# Editing a minibinder against a Cullin N-terminal domain-containing protein

The target is a Cullin N-terminal domain-containing protein from Bilateria.

Target sequence: MERVMHCLDKSTEEPIVKVVERELISKHMKTIVEMENSGLVHMLKNGKTEDLACMYKLFSRVPNGLKTMCECMSSYLREQGKALVSEEGEGKNPVDYIQGLLDLKSRFDRFLQESFNNDRLFKQTIAGDFEYFLNLNSRSPEYLSLFIDDKLKKESKD

Starting binder sequence: PSPEEKEKERLAFKEFVLPLVIFLYEVRNELELNRKAEEVIQEAEAAPDGSITPEDVAERIGLHEAEFERNMREAYPKAEELADKIATYHMLN

Folding the sequences together gives this model.
Amino acid sequence: MERVMHCLDKSTEEPIVKVVERELISKHMKTIVEMENSGLVHMLKNGKTEDLACMYKLFSRVPNGLKTMCECMSSYLREQGKALVSEEGEGKNPVDYIQGLLDLKSRFDRFLQESFNNDRLFKQTIAGDFEYFLNLNSRSPEYLSLFIDDKLKKESKD
Amino acid sequence: PSPEEKEKERLAFKEFVLPLVIFLYEVRNELELNRKAEEVIQEAEAAPDGSITPEDVAERIGLHEAEFERNMREAYPKAEELADKIATYHMLN
Repeated sequence: MERVMHCLDKSTEEPIVKVVERELISKHMKTIVEMENSGLVHMLKNGKTEDLACMYKLFSRVPNGLKTMCECMSSYLREQGKALVSEEGEGKNPVDYIQGLLDLKSRFDRFLQESFNNDRLFKQTIAGDFEYFLNLNSRSPEYLSLFIDDKLKKESKD
Repeated sequence: PSPEEKEKERLAFKEFVLPLVIFLYEVRNELELNRKAEEVIQEAEAAPDGSITPEDVAERIGLHEAEFERNMREAYPKAEELADKIATYHMLN
């Protein structure tokens, strides 16, 4: 009895149990975030700034929660940017493209201010995604100008 | 429609589009300012303790903010030109 109690009192099982508990918590959190991913997308799509603020606060209390939330947000933002190009092809309807881009930027600026507490991680992730859109996917004003020039040259020759 | 009526329509469309194009230039220039400001902050965070002060950071960011203001002034005539091109293209559709 004394030897069994001594083994139980060494707390070697306690460190192992805590490691297992952290791994189980991390696994469950990953599953919960994956299940809530459609909820996050719904809130972003429908402009649910108060719900997004609540979600931000909840994930800020969990290890890596804000990082995961930010990655899901960025995935949605990238899909929306790709849809602006893929829907009509490059530069075919420049007004709709500009309006779509500005709507997206305005929405995410509002989310950053009202929902994400101007969090530096979210701010820099959003900025990086928009910089990529503008500089590499022919969405900058310079690329749009060149694209319109090409269209105007074709119309004058026809 | 007469040539005068077509030109009136084109100018009305240009007036509608111009603020959208100005905002597009503003977004582009704001993103560049944000990138430059983040570089300043990251350099300060990586520097040895006390070698870059908060006052130094603020001064360097202020220089980039001044550059943003200059870039916006330079963008306005470009935005007017692009809005004019978009309005012309609109009338051909």

All structures and binding effects described here were predicted by computation, and none was measured in a laboratory.

## 1. P54K

With P54K, predicted affinity was lower, so the starting design remained the template. Position 54 lies in the binder's second helix, where neither proline nor lysine made steady contact with the target. Binder Val17 gained packing against target Val95, but the contacts did not explain the decline.

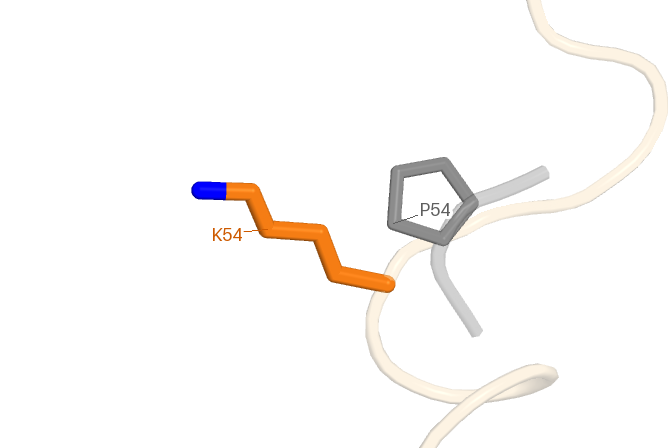
P54K, with the old side chain in gray and the new one in orange; target residues, blue in these close-ups, are too distant to appear. Here and below, any dashes link polar atoms that lie close in one sampled model; the discussion ignores those that don't recur across predictions.

## 2. I86W

I86W ranked higher and became the template. In the binder's second helix, Ile86 had only grazed target Pro94, Val95, Ile98, Leu144 and Ile148, whereas tryptophan packed against them all. Its large ring probably filled this hydrophobic patch more fully. Elsewhere, binder Phe16 replaced Phe13 against target Val95, and binder Arg35 lost its salt bridge to target Glu131.

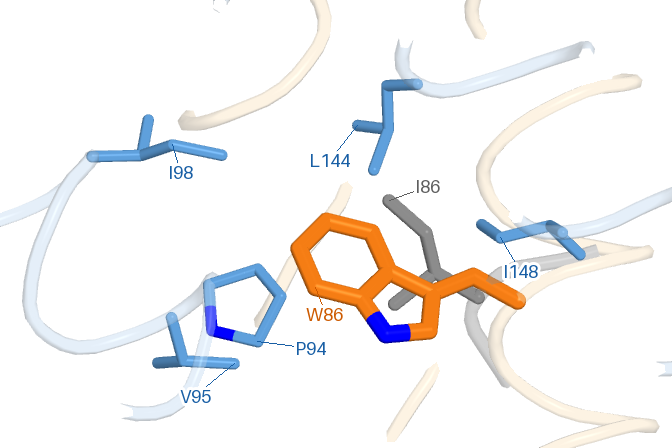
I86W beside target Pro94, Val95, Ile98, Leu144 and Ile148.

## 3. F23R

The predicted effect of F23R was large and positive, and the edit joined Trp86 in the template. Phe23, in the binder's first helix, had packed against target Leu101, Leu102 and Lys105. Arginine kept the Leu102 contact and formed a salt bridge with target Asp109, though it also brought positive charge near Lys105.

Arginine may suit this border between hydrophobic and charged surface because its stem can lie against a leucine while its tip reaches an acid. Neighboring contacts shifted too, with binder Leu20 moving from target Ile98 to Leu102.

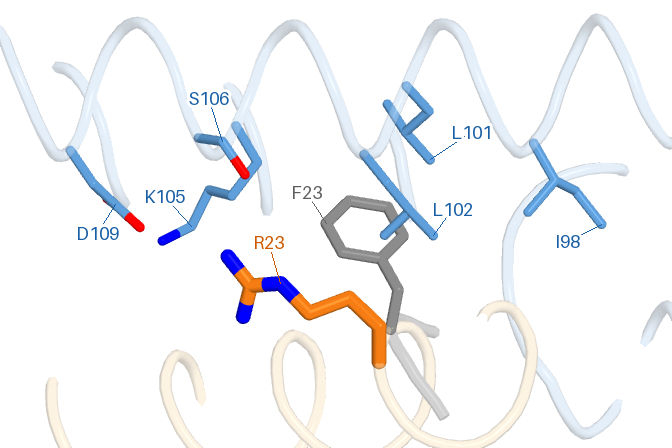
F23R with nearby target residues, including Leu101, Leu102, Lys105 and Asp109.

## 4. I41V

I41V left predicted affinity essentially unchanged, and the template kept Ile41. Both side chains at this first-helix position merely brushed target Arg120, so there was probably little to lose by removing a carbon.

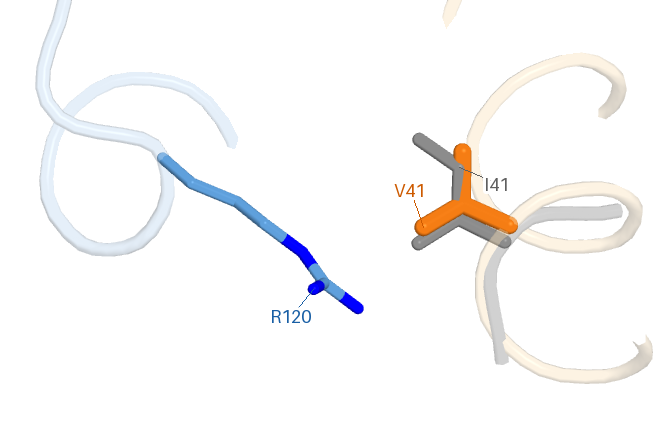
I41V near target Arg120.

## 5. Y25L

The Y25L variant was predicted to bind more weakly and was set aside. Leucine still packed against target Pro141, as tyrosine had from the binder's first helix. However, binder Arg28 lost its packing on target Leu134 and Pro141, and binder Phe13 came away from target Val95. Aromatic rings often sit well against proline, and Tyr25 may also have helped position its neighbors.

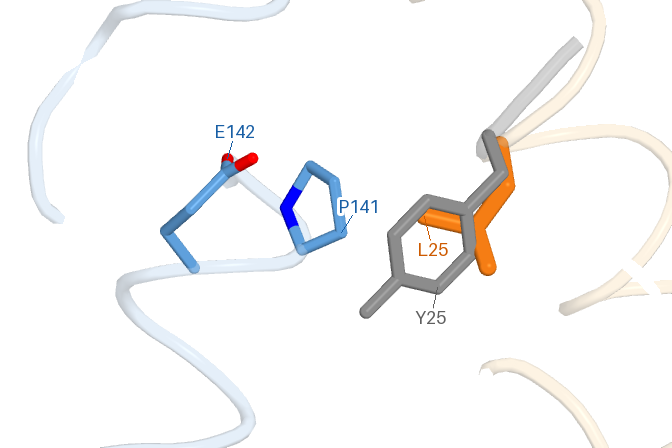
Y25L beside target Pro141 and Glu142.

## 6. R28Q+E32I+W86I

Together, R28Q+E32I+W86I ranked higher and gave a new template, which retained Arg23. In the binder's first helix, Gln28 replaced arginine's salt bridge to target Glu142 with a hydrogen bond, keeping the packing on target Pro141 but giving up Leu134. Binder position 32 had no steady target contact before or after.

Restoring Ile86 narrowed that residue's packing to target Pro94 and Ile148, while binder Leu24 picked up target Ile98. Binder Glu30 lost both its salt bridge to target Lys105 and its potentially repulsive approach to Asp109. No single edit could be credited, and the result did not show that isoleucine itself was preferable to tryptophan.

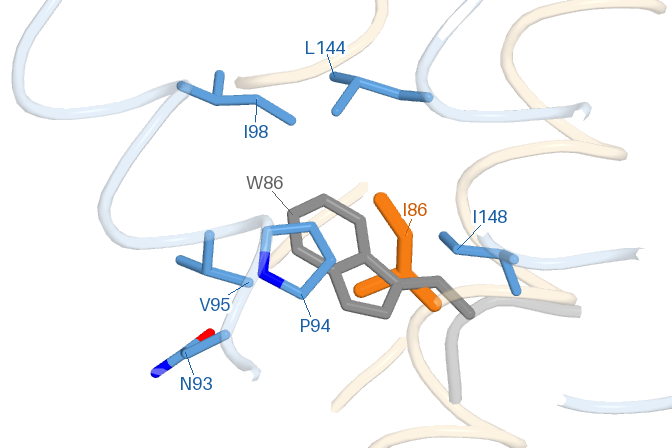
W86I among target residues including Pro94, Val95, Ile98, Leu144 and Ile148.

## 7. V27Y

Predicted affinity was lower with V27Y, so Val27 stayed. Both residues packed against target Lys105 from the binder's first helix, and binder Leu20 gained contact with target Gln99. The larger ring found no new partner and may have been harder to accommodate, although the contacts offered no clear cause.

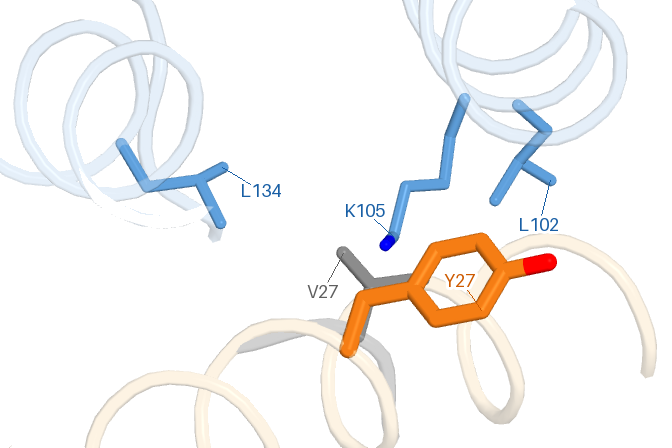
V27Y near target Leu102, Lys105 and Leu134.

## 8. L20Q

L20Q ranked about level with the template and was not adopted. Leu20, in the binder's first helix, had packed against target Leu102. Glutamine instead lay against target Gln99 and hydrogen-bonded to it. The polar interaction plausibly made up for the lost hydrophobic one.

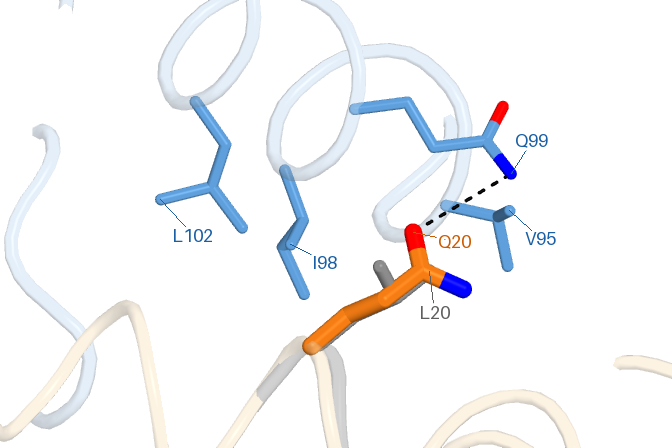
L20Q with target Val95, Ile98, Gln99 and Leu102.

## 9. V27E+E45Y+L82V

The combination V27E+E45Y+L82V was predicted to bind much more weakly, leaving the template unchanged. Binder Glu27 kept valine's packing on target Lys105 and added a salt bridge to it, but also sat near the like-charged target Asp109. Farther along the first helix, Tyr45 made no steady contact where glutamate had paired with target Arg120.

In the binder's second helix, Leu82 had packed against target Pro141 and Ser145, while the shorter valine scarcely reached Pro141. Binder Gln28 lost its packing on that proline as well. Repulsion, the missing Arg120 bridge and looser packing could each have contributed.

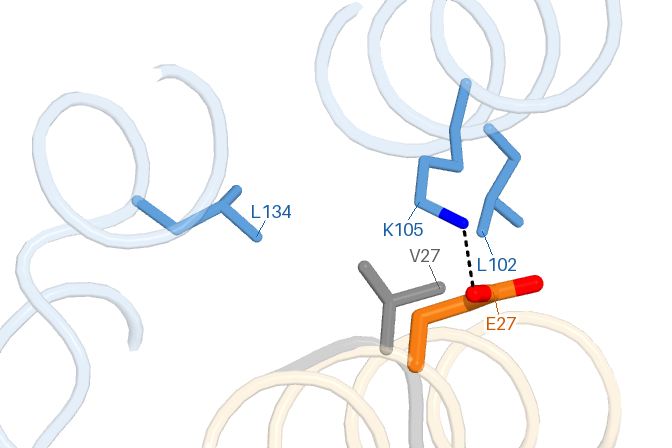
V27E near target Leu102, Lys105 and Leu134.

## 10. L92R

The predicted effect of L92R was neutral, and the template retained leucine. At the end of the binder's second helix, Leu92 had rested against target Glu155. Arginine packed against target Leu152 instead and formed no salt bridge with the glutamate, so one packing contact seemed simply to replace another.

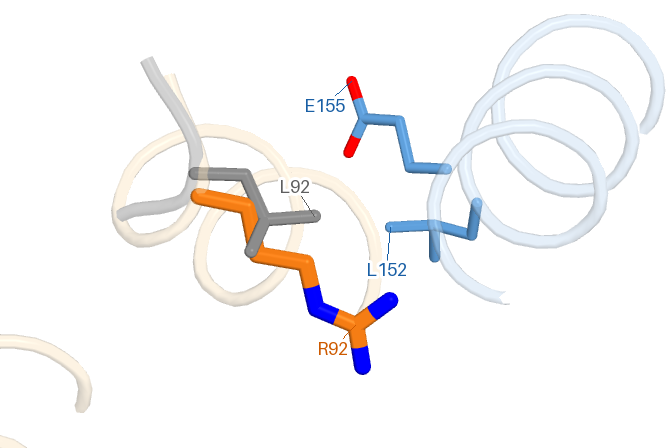
L92R beside target Leu152 and Glu155.

## 11. R35Q

R35Q made no appreciable difference to predicted affinity and was not carried forward. Arg35, in the binder's first helix, had packed against target Glu131 and formed a salt bridge with it, whereas glutamine hardly made contact. That bridge apparently added little, as can happen when water competes for both charges.

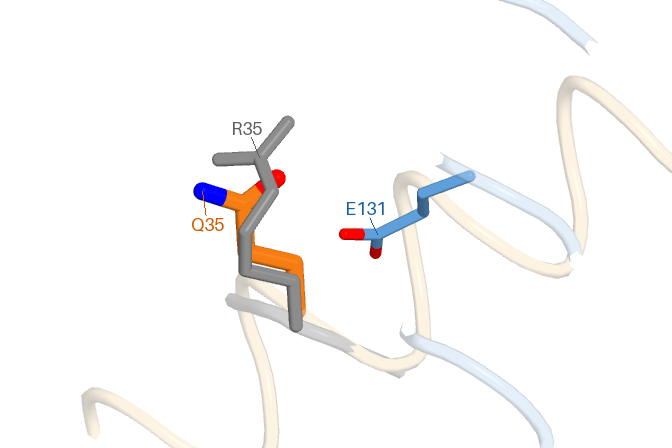
R35Q next to target Glu131.

## 12. L24A+I86A+Y89F

L24A+I86A+Y89F ranked lower, and the template stood. Binder Ala24 still touched target Ile98 but lacked leucine's reach to Pro141, and binder Gln28 also lost its packing there. Binder Ala86 gave up isoleucine's packing on target Pro94 and Ile148, making a backbone hydrogen bond with target Asn93 instead.

One turn along the second helix, Phe89 kept tyrosine's contact with target Lys151 but traded Leu152 for Asn93 and Pro94. Reduced hydrophobic packing from the alanines was a plausible cause, though their effects could not be separated from that of Y89F.

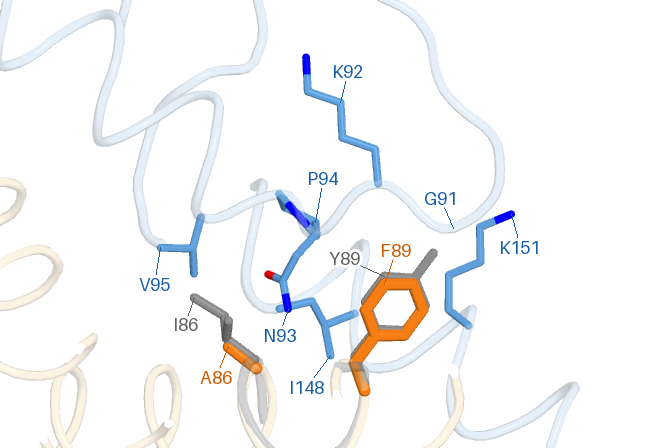
Y89F and I86A with target residues including Asn93, Pro94, Ile148 and Lys151.

## 13. A12E

With A12E, predicted affinity stayed about the same, and the template did too. Neither residue at this first-helix position had steady contact with the target, which probably left the added charge with little to act on. Binder Leu20 gained packing against target Gln99, a shift that accompanied both neutral and negative outcomes in earlier steps.

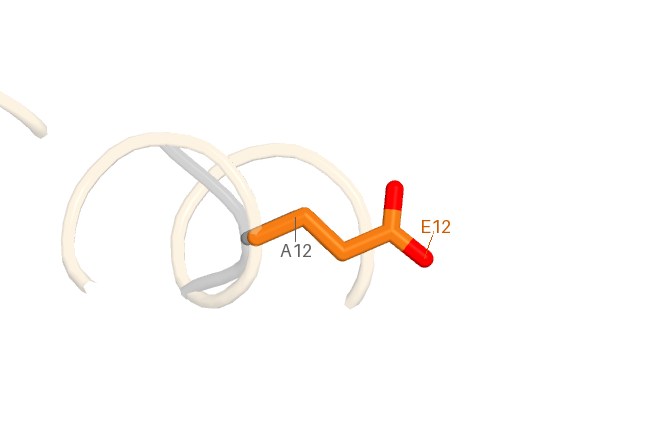
A12E, with no target residue near enough to be shown.

## 14. L20V+Q42S+L82R

Predicted affinity was far lower for L20V+Q42S+L82R, and none of the edits was kept. Binder Val20 packed against target Ile98 in place of Leu102. Binder Ser42, like the glutamine before it, only skimmed target Arg120.

Binder Arg82 packed against target Pro141 and hydrogen-bonded to its backbone, but lost leucine's contact with target Ser145. Binder Gln28 again lost its packing on Pro141. As in step 9, replacing Leu82 coincided with a large decline, suggesting that leucine's size and nonpolar character fit this spot, although other edits were present both times.

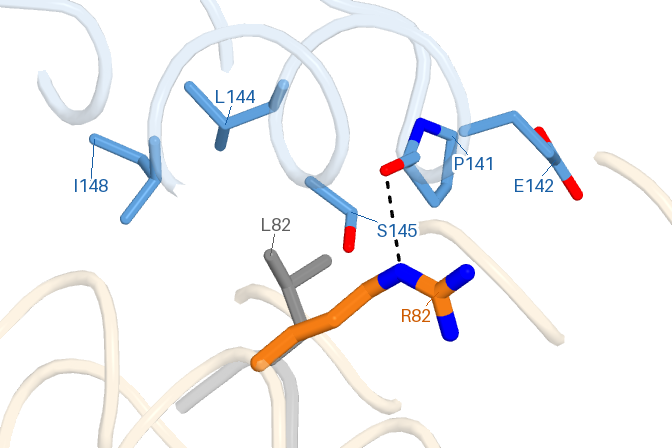
L82R among target Pro141, Glu142, Leu144, Ser145 and Ile148.

## 15. L31F+Q42W+K85E

L31F+Q42W+K85E ranked far lower and did not replace the template. Leu31, in the binder's first helix, had nestled against target Ala127, Phe130 and Glu131, but phenylalanine left them for Leu134. Binder Trp42 lost even glutamine's faint contact with target Arg120.

In the binder's second helix, Glu85 preserved lysine's hydrogen bond to target Ser145, but the salt bridge with target Asp109's fellow acid Asp149 gave way to a meeting of negative charges. This reversal and the displaced packing at position 31 were the likeliest causes, though neither was tested alone.

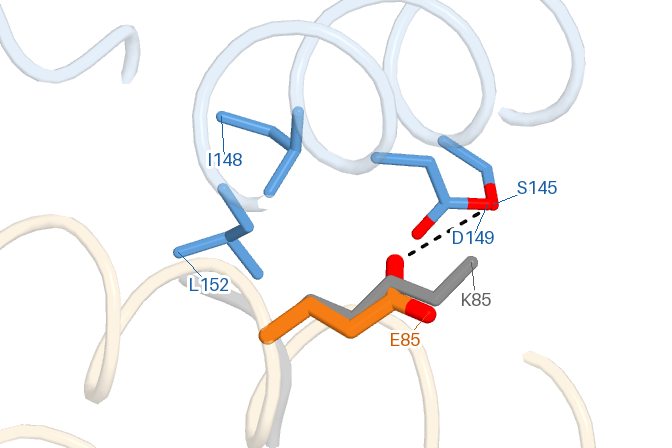
K85E beside target Ser145, Ile148, Asp149 and Leu152.

## The resulting design

The best design was the template from step 6, which differed from the start by F23R+R28Q+E32I. It ranked far higher than the starting binder, and its interface was predicted with confidence.

Final binder sequence: PSPEEKEKERLAFKEFVLPLVIRLYEVQNELILNRKAEEVIQEAEAAPDGSITPEDVAERIGLHEAEFERNMREAYPKAEELADKIATYHMLN

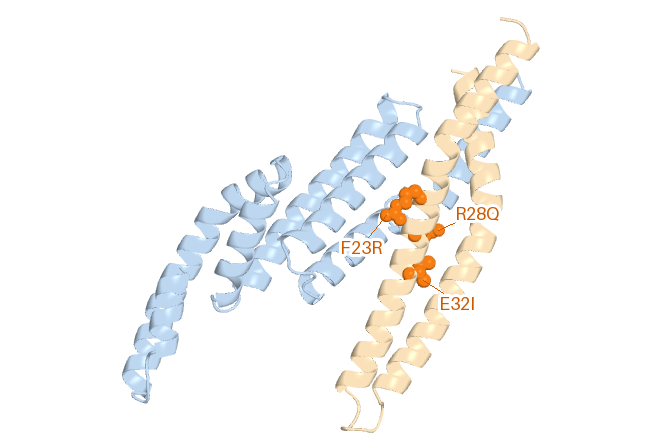
The whole final complex, with the target in pale blue, the binder in pale orange and the side chains that differ from the start as orange spheres.

## What this target wants from a binder

The predictions favored arginine at binder position 23, against target Leu102. This was the largest gain from a single edit, although the Asp109 salt bridge seen in step 3 was not among the final contacts, leaving the reason uncertain. Single edits also supported an aromatic Tyr25 against target Pro141 and a compact Val27 against target Lys105. Tryptophan at binder position 86 helped on its own, but the best combination carried isoleucine, so the predictions pointed more generally to a sizable hydrophobic residue facing target Pro94 and Ile148.

Evidence from combined edits was less direct. It favored binder Leu24, Gln28 and Leu82 around target Pro141, and binder Leu31 against target Ala127, Phe130 and Glu131. It also supported opposite charges, with binder Glu45 facing target Arg120 and binder Lys85 facing target Asp149.

The edits tried at binder positions 12, 35, 41 and 92 were tolerated, as was glutamine at 20. The predictions argued against leucine at 25, tyrosine at 27 and lysine at 54. More tentatively, they discouraged shrinking the hydrophobic side chains at 24, 82 and 86, putting arginine at 82 or phenylalanine at 31, and placing acidic residues near target Asp109 or Asp149.